Side chain by side chain: a nanobody against a bacterial N-acetyltransferase

The starting design is a nanobody of 119 residues, and the modelling cannot settle on how it sits against its target, a bacterial N-acetyltransferase. Every structure and every verdict on binding here comes from computation, and none from measurement.

Target sequence: MSANNYHRITFTRLSKIPPNAIIDLMNDPAVRRHLPLAQDEFGYVECDRFVAIKERMWEERGLGPWAFVLDDEFIGWGGLQPEGDDVDLGLVLNQKYWGAGPALYRRILKHAFEELCVDSVTALLPPSRKRVAALRRLGFHKDGEIVIQDQRFIRYRLIRSEVTQSVIR

Starting nanobody: QLQLVESGGGLVQPGGSLRLSCEASGSISYFLAMAWYRQAPGKQRELVAWIYGNGYTKYADSVKGRFTISRDNAKNTVYLQMNSLRPEDTAIYYCAAKEDFDSGEFTHWGKGTPVTVSS

Computed backbone of the complex, before any changes:
Amino acid sequence: MSANNYHRITFTRLSKIPPNAIIDLMNDPAVRRHLPLAQDEFGYVECDRFVAIKERMWEERGLGPWAFVLDDEFIGWGGLQPEGDDVDLGLVLNQKYWGAGPALYRRILKHAFEELCVDSVTALLPPSRKRVAALRRLGFHKDGEIVIQDQRFIRYRLIRSEVTQSVIR
Amino acid sequence: QLQLVESGGGLVQPGGSLRLSCEASGSISYFLAMAWYRQAPGKQRELVAWIYGNGYTKYADSVKGRFTISRDNAKNTVYLQMNSLRPEDTAIYYCAAKEDFDSGEFTHWGKGTPVTVSS
């Protein structure tokens, strides 16, 4: 797929994606390298549980991840998820579509600040993820650390008043 | 396709109150926003109140302070509490839902429930 097609990415729910597409993404070695919480085995049982957990998040908190679709192809999932009292941003994309990340971030952050009217958005990155310049260009600042399932994450935060031109454009 | 069914309309005196309900046939958590619109005879449909999934609300100036939109995800229902009703609130009230992330338009609509405010 051409990088010029990223404006055509549509958002839907994980429950509408064929399980095999999710399974293929979550078992891709390129994707798994960036998922420190990933289980060693991701089959149909794990997929059903994963989707159920994410759909329950929507039901209980009014926020949750989307599935991203381009030309009928599932290319990844993510968006805004509740994390305690925070609204957390994360993307899991097929390696072929990692170039779509910035466009997706801008669309999702615009929605968060302009429609949901949140005061801030967080991003949780493992310490091994050293390329944080993209987050800083969007206006994120380091805001402490958190432990999830015995894994340490660095928390970054974007405050509404500090949103940069690259988010608003 | 998800169905939206309004109820709770009727005839009420000026200064009275009504509570409208909009029950969805499935989970309202699928929608980015839900809203109430109204249409008086011969007039264009207009926004009354709007609620996002995270609870953020908006109101038309003409109803602010008198109307309250709310939702109950467990019952898949959105409500409109209408207080201090006036004759100009007379209209058919419609429940609407917005699914499309990039569209500003509501894509799902109920059939409406009539409200008449008169002595």

Residues are numbered sequentially along each chain, without an antibody numbering scheme. Each candidate is made from the best design so far, called the template, and compared with it.

The first candidate carries N54E in CDR2, the nanobody's second binding loop. With the pose unsettled, N54 has no known partners. Per the run's predictions, N54E appears to compromise binding. The amide has become a longer, negatively charged side chain, but the pose stays uncertain, so no contact explains the loss.

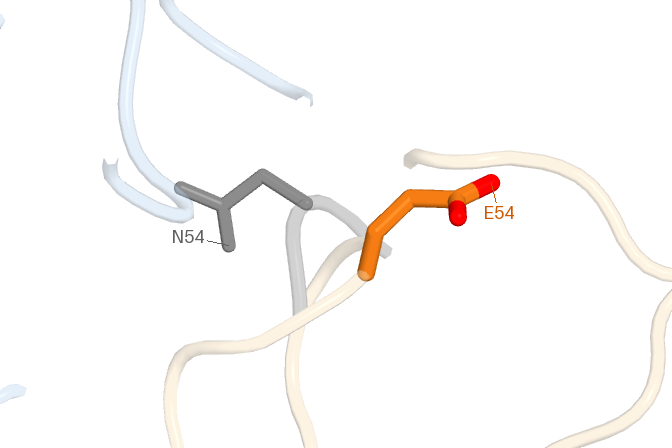
N54E with the old binder laid onto the new pose, the old side chain gray and the new orange, and no target residue (blue in other close-ups) near enough to draw. In every panel, a dashed line is a polar contact in that particular model; the text counts only contacts that most of the models share.

Y52K, also in CDR2, replaces an aromatic ring of unknown contacts with a flexible, positive side chain. The predicted complex is likely looser than with the template. Losing the ring could cost packing surface, though there is no dependable pose to check this against.

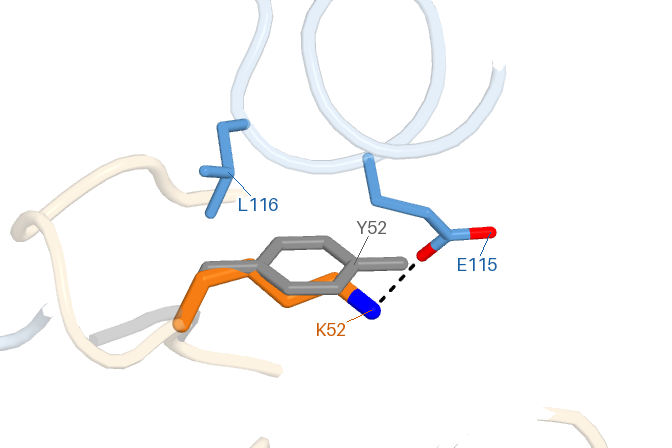
Y52K, with target residues E115 and L116.

The next candidate pairs Y30D in CDR1 with N54W, removing one aromatic residue and adding another at positions with no established partners. In this variant, predicted recognition of the target is poorer. The nanobody's placement remains unclear, and the effects of the two changes cannot be separated.

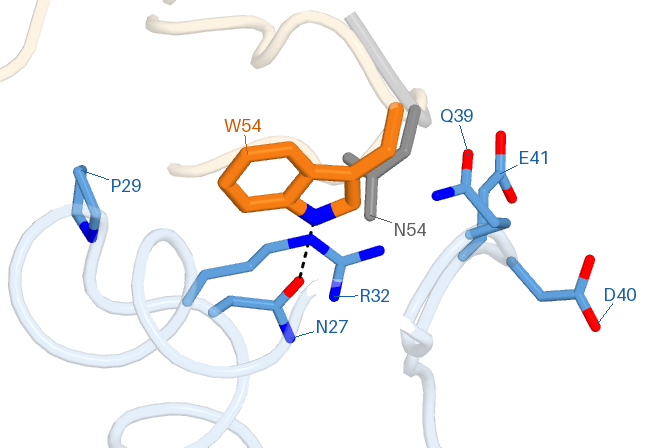
N54W with the old binder laid onto the new pose, alongside target residues N27, P29, R32, Q39, D40 and E41.

Y30N changes that same tyrosine alone, to a small neutral amide. Computed binding comes out weaker than for the template. Again no reliable pose offers a reason, and the starting design remains the template.

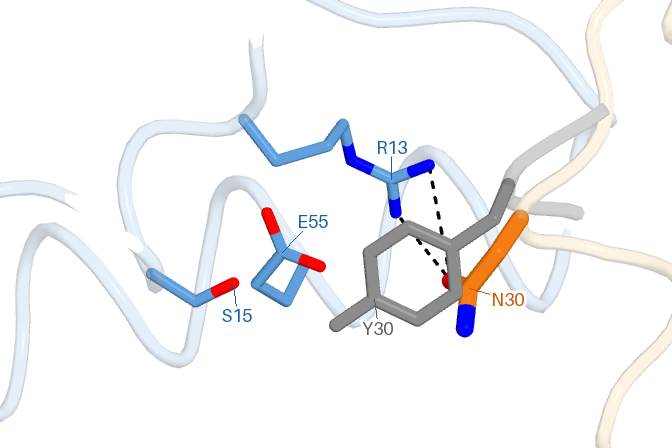
Y30N, with target residues R13, S15 and E55.

F101I, in CDR3, trades a flat aromatic ring, its contacts likewise unknown, for a smaller branched hydrocarbon. The change appears to boost predicted binding greatly, and this candidate becomes the template.

The nanobody now takes a well-defined pose. I101 nestles against the target's strand residues F11 and W66 and helix residues I108 and H111. A nonpolar side chain suits this largely hydrophobic patch, and since both residues are nonpolar, isoleucine's advantage probably lies in its size and shape.

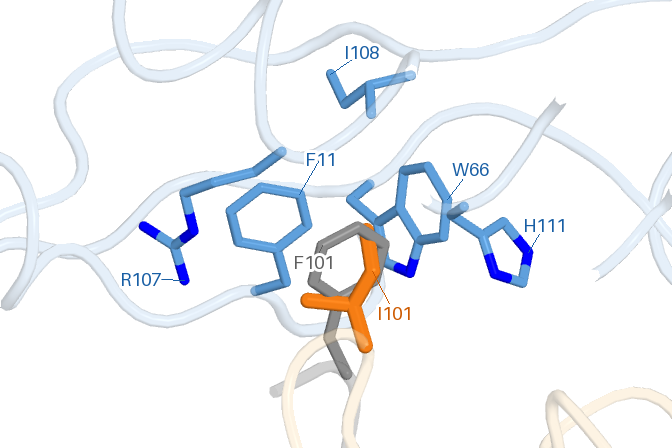
F101I, with target residues F11, W66, R107, I108 and H111.

S29F and Y30R come together in CDR1. In the template, S29 hydrogen-bonds through its backbone to the target's loop residue R13 and rests against helix residue E59, while Y30 lies against R13. The modelled complex is likely far looser than with the template, and its pose becomes uncertain. Phenylalanine may crowd the site, or the new arginine may repel R13, but neither can be singled out.

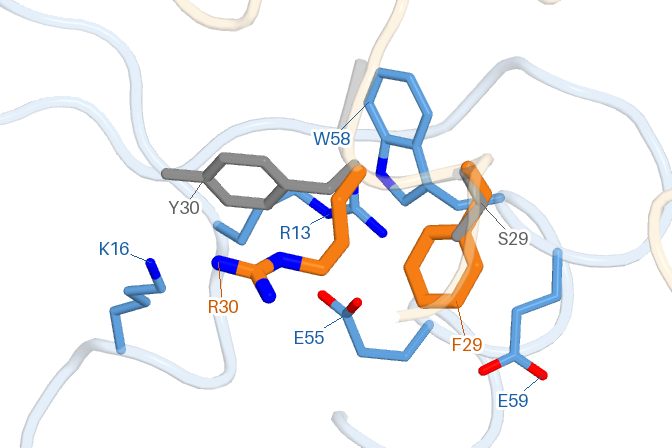
S29F and Y30R laid onto the template's pose, with target residues R13, K16, E55, W58 and E59.

Y30E puts an acid in place of the ring that lies against the target's R13. Predicted recognition is much poorer, with no clear pose. Glutamate might seem a natural partner for arginine, but the result suggests that the ring's broad surface matters more here than an opposite charge.

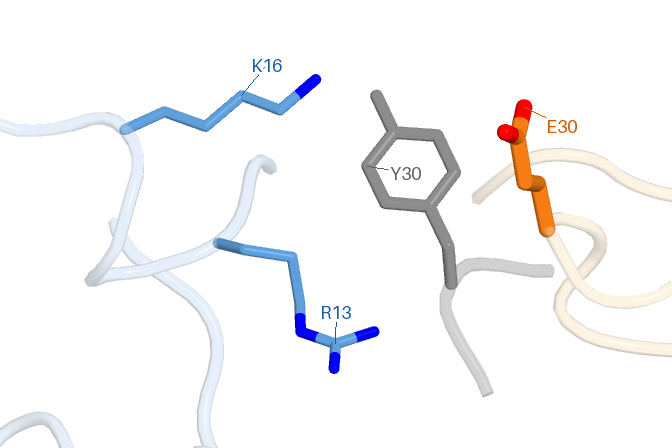
Y30E, with target residues R13 and K16.

S29A removes only the hydroxyl from the serine that meets the target's R13 and E59. Computed binding comes out far weaker than for the template. A29 still touches E59, but the backbone hydrogen bond to R13 is gone. Alanine has the same backbone groups, so the hydroxyl may act indirectly, holding CDR1 in a shape that allows the bond.

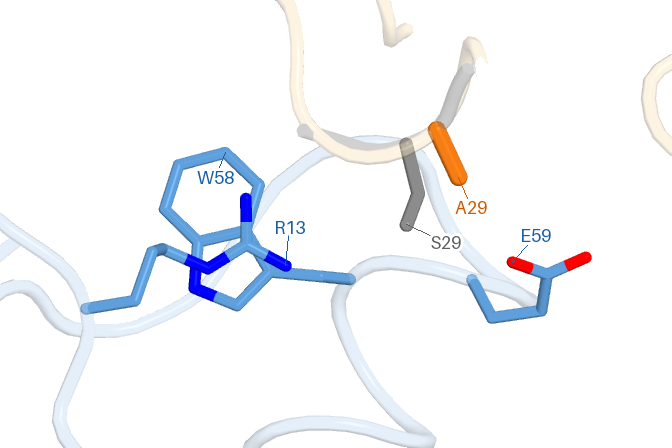
S29A, with target residues R13, W58 and E59.

S29G removes that side chain altogether, at the same spot beside the target's R13 and E59. In the prediction, it appears to compromise binding severely, and the nanobody no longer has a definite placement. Glycine may leave the loop too flexible, which fits the idea that serine helps shape it.

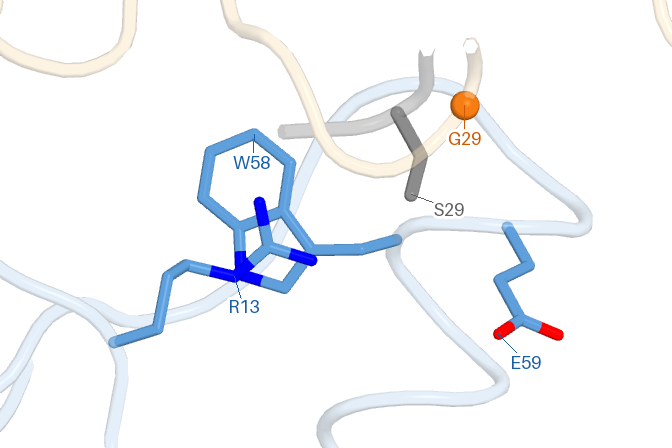
S29G, with target residues R13, W58 and E59.

K98R changes a CDR3 lysine that forms a salt bridge with E115, on a target helix. The predicted complex is likely tighter than with the template, and the change is carried forward alongside F101I. R98 makes the same salt bridge, so the contacts alone do not explain the gain. Arginine's flat guanidinium group may meet the carboxylate with better geometry.

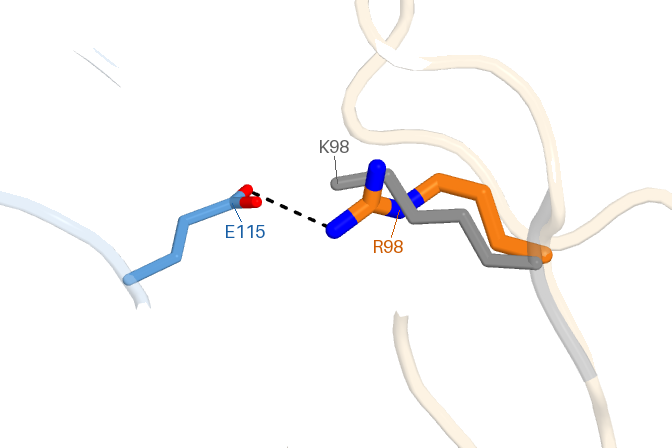
K98R, with target residue E115.

The next candidate combines Y52N and D102E. The nanobody's Y52 leans on the target's E115, and D102, in CDR3, forms a salt bridge with the target's helix residue R107. Modelled recognition is much poorer, and the pose is no longer reliable. Asparagine may offer too little surface, or the longer acid may misplace its charge, and either or both could be responsible.

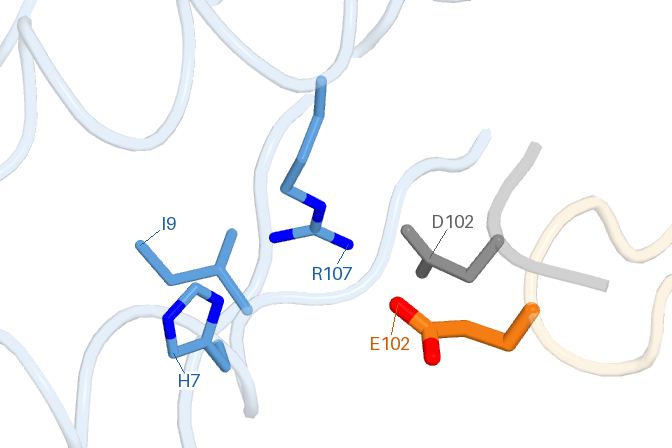
D102E laid onto the template's pose, with target residues H7, I9 and R107.

G53S and Y56I both fall in CDR2. G53 only grazes the target's R61, G62 and L116, while Y56 sits against its L116 and C117. With this pair, computed binding comes out stronger, and both changes join the template.

S53 now rests on the target's loop residue G62 and hydrogen-bonds to its backbone. I56 keeps the contacts with L116 and C117, whose nonpolar side chains suit it. The added hydrogen bond is a plausible source of the gain, though neither change is tested alone.

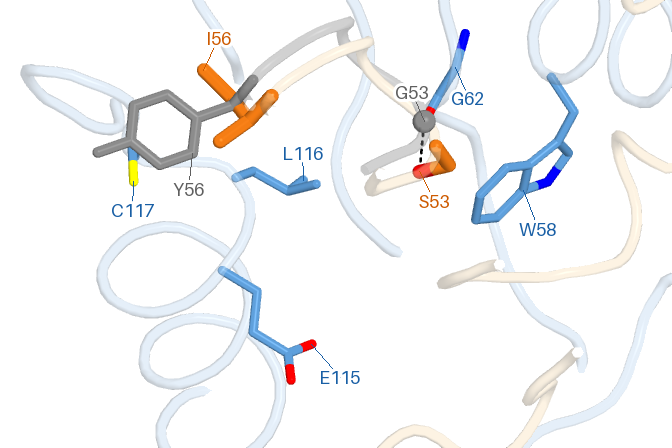
G53S and Y56I, with target residues W58, G62, E115, L116 and C117.

Y30P comes paired with I101F. In this template Y30 touches the target's R13 and K16, and I101 occupies the patch of F11, W66, I108 and H111. Per the run, the pair appears to compromise predicted binding badly.

F101 reaches the same patch plus R107. P30 makes a backbone hydrogen bond to R13 and touches the target's W58 and E59. Nearby, the nanobody's S29 gives up R13 and E59 for a hydrogen bond to the target's E55, and its framework residue N73 touches E59 but loses a hydrogen bond to that residue's backbone. Proline may distort CDR1, and phenylalanine probably fits less well, as the earlier single change suggests. New contacts do not necessarily make a better interface.

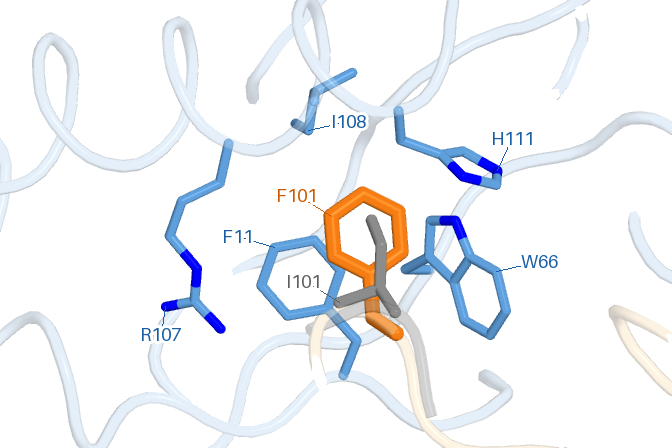
I101F, with target residues F11, W66, R107, I108 and H111.

Y30D with I56Y replaces the ring beside the target's R13 and K16 with an acid, and restores tyrosine where I56 meets L116 and C117. The computed complex is likely far looser than with the template, and no firm pose emerges. The result for Y30E points suspicion at Y30D, but I56Y may contribute.

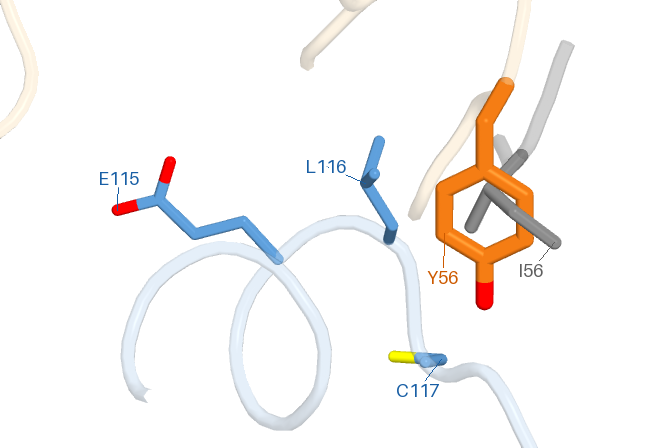
I56Y, with target residues E115, L116 and C117.

T57I makes a CDR2 threonine nonpolar, at a position with no lasting contact with the target. Predicted recognition is poorer, so the template stays. I57 makes no consistent contact either, leaving the loss unexplained by the interface.

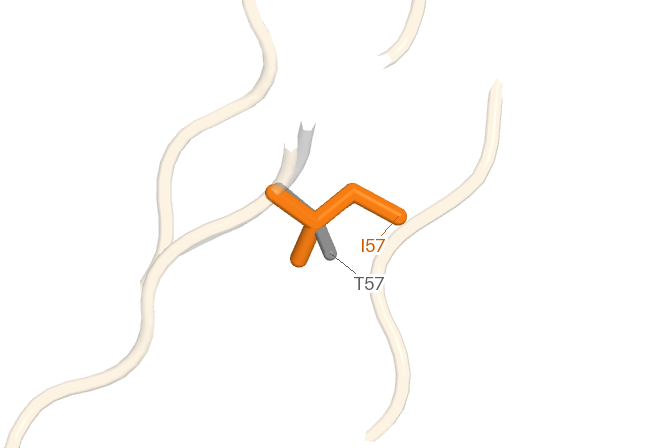
T57I, with no target residue near enough to draw.

The best design overall carries G53S, Y56I, K98R and F101I. It has a confidently modelled interface and is predicted to bind far better than the start.

Final nanobody: QLQLVESGGGLVQPGGSLRLSCEASGSISYFLAMAWYRQAPGKQRELVAWIYSNGITKYADSVKGRFTISRDNAKNTVYLQMNSLRPEDTAIYYCAAREDIDSGEFTHWGKGTPVTVSS

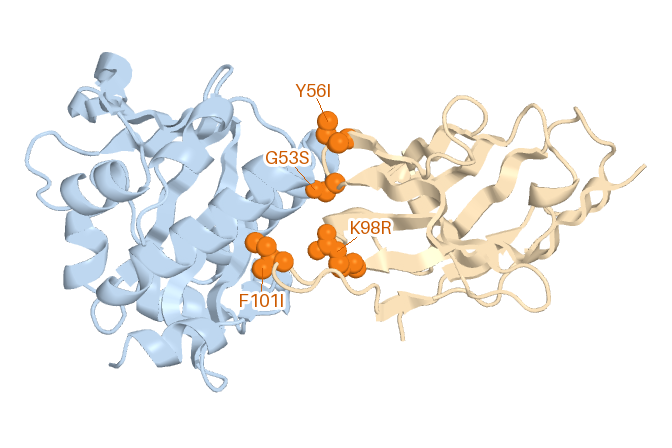
The whole final complex, with the target pale blue, the nanobody pale orange and the side chains that differ from the start as orange spheres.

Against this target, the predictions favor a compact, branched hydrophobic residue at binder position 101, where isoleucine meets the target's F11, W66, I108 and H111. The binder's L32 extends that packing to W58, W66 and H111. Around this core they favor two salt bridges, from arginine at 98 to the target's E115 and from aspartate at 102 to its R107.

In CDR1, they favor serine at 29 and tyrosine at 30, which together engage the target's R13, K16 and E59. In CDR2, the favored design has an aromatic ring at 52 against the target's E115, small polar residues (S53 and N54) bonding to the backbone of its G62 and L116, and isoleucine at 56 against L116 and C117, though the evidence for S53 and I56 is joint. Framework N73 adds a hydrogen bond to the backbone of the target's E59.

The predictions argue against phenylalanine at binder position 101, removing the hydroxyl at 29, replacing the tyrosine at 30 or 52 with a charged or small polar residue, glutamate at 54, and isoleucine at 57.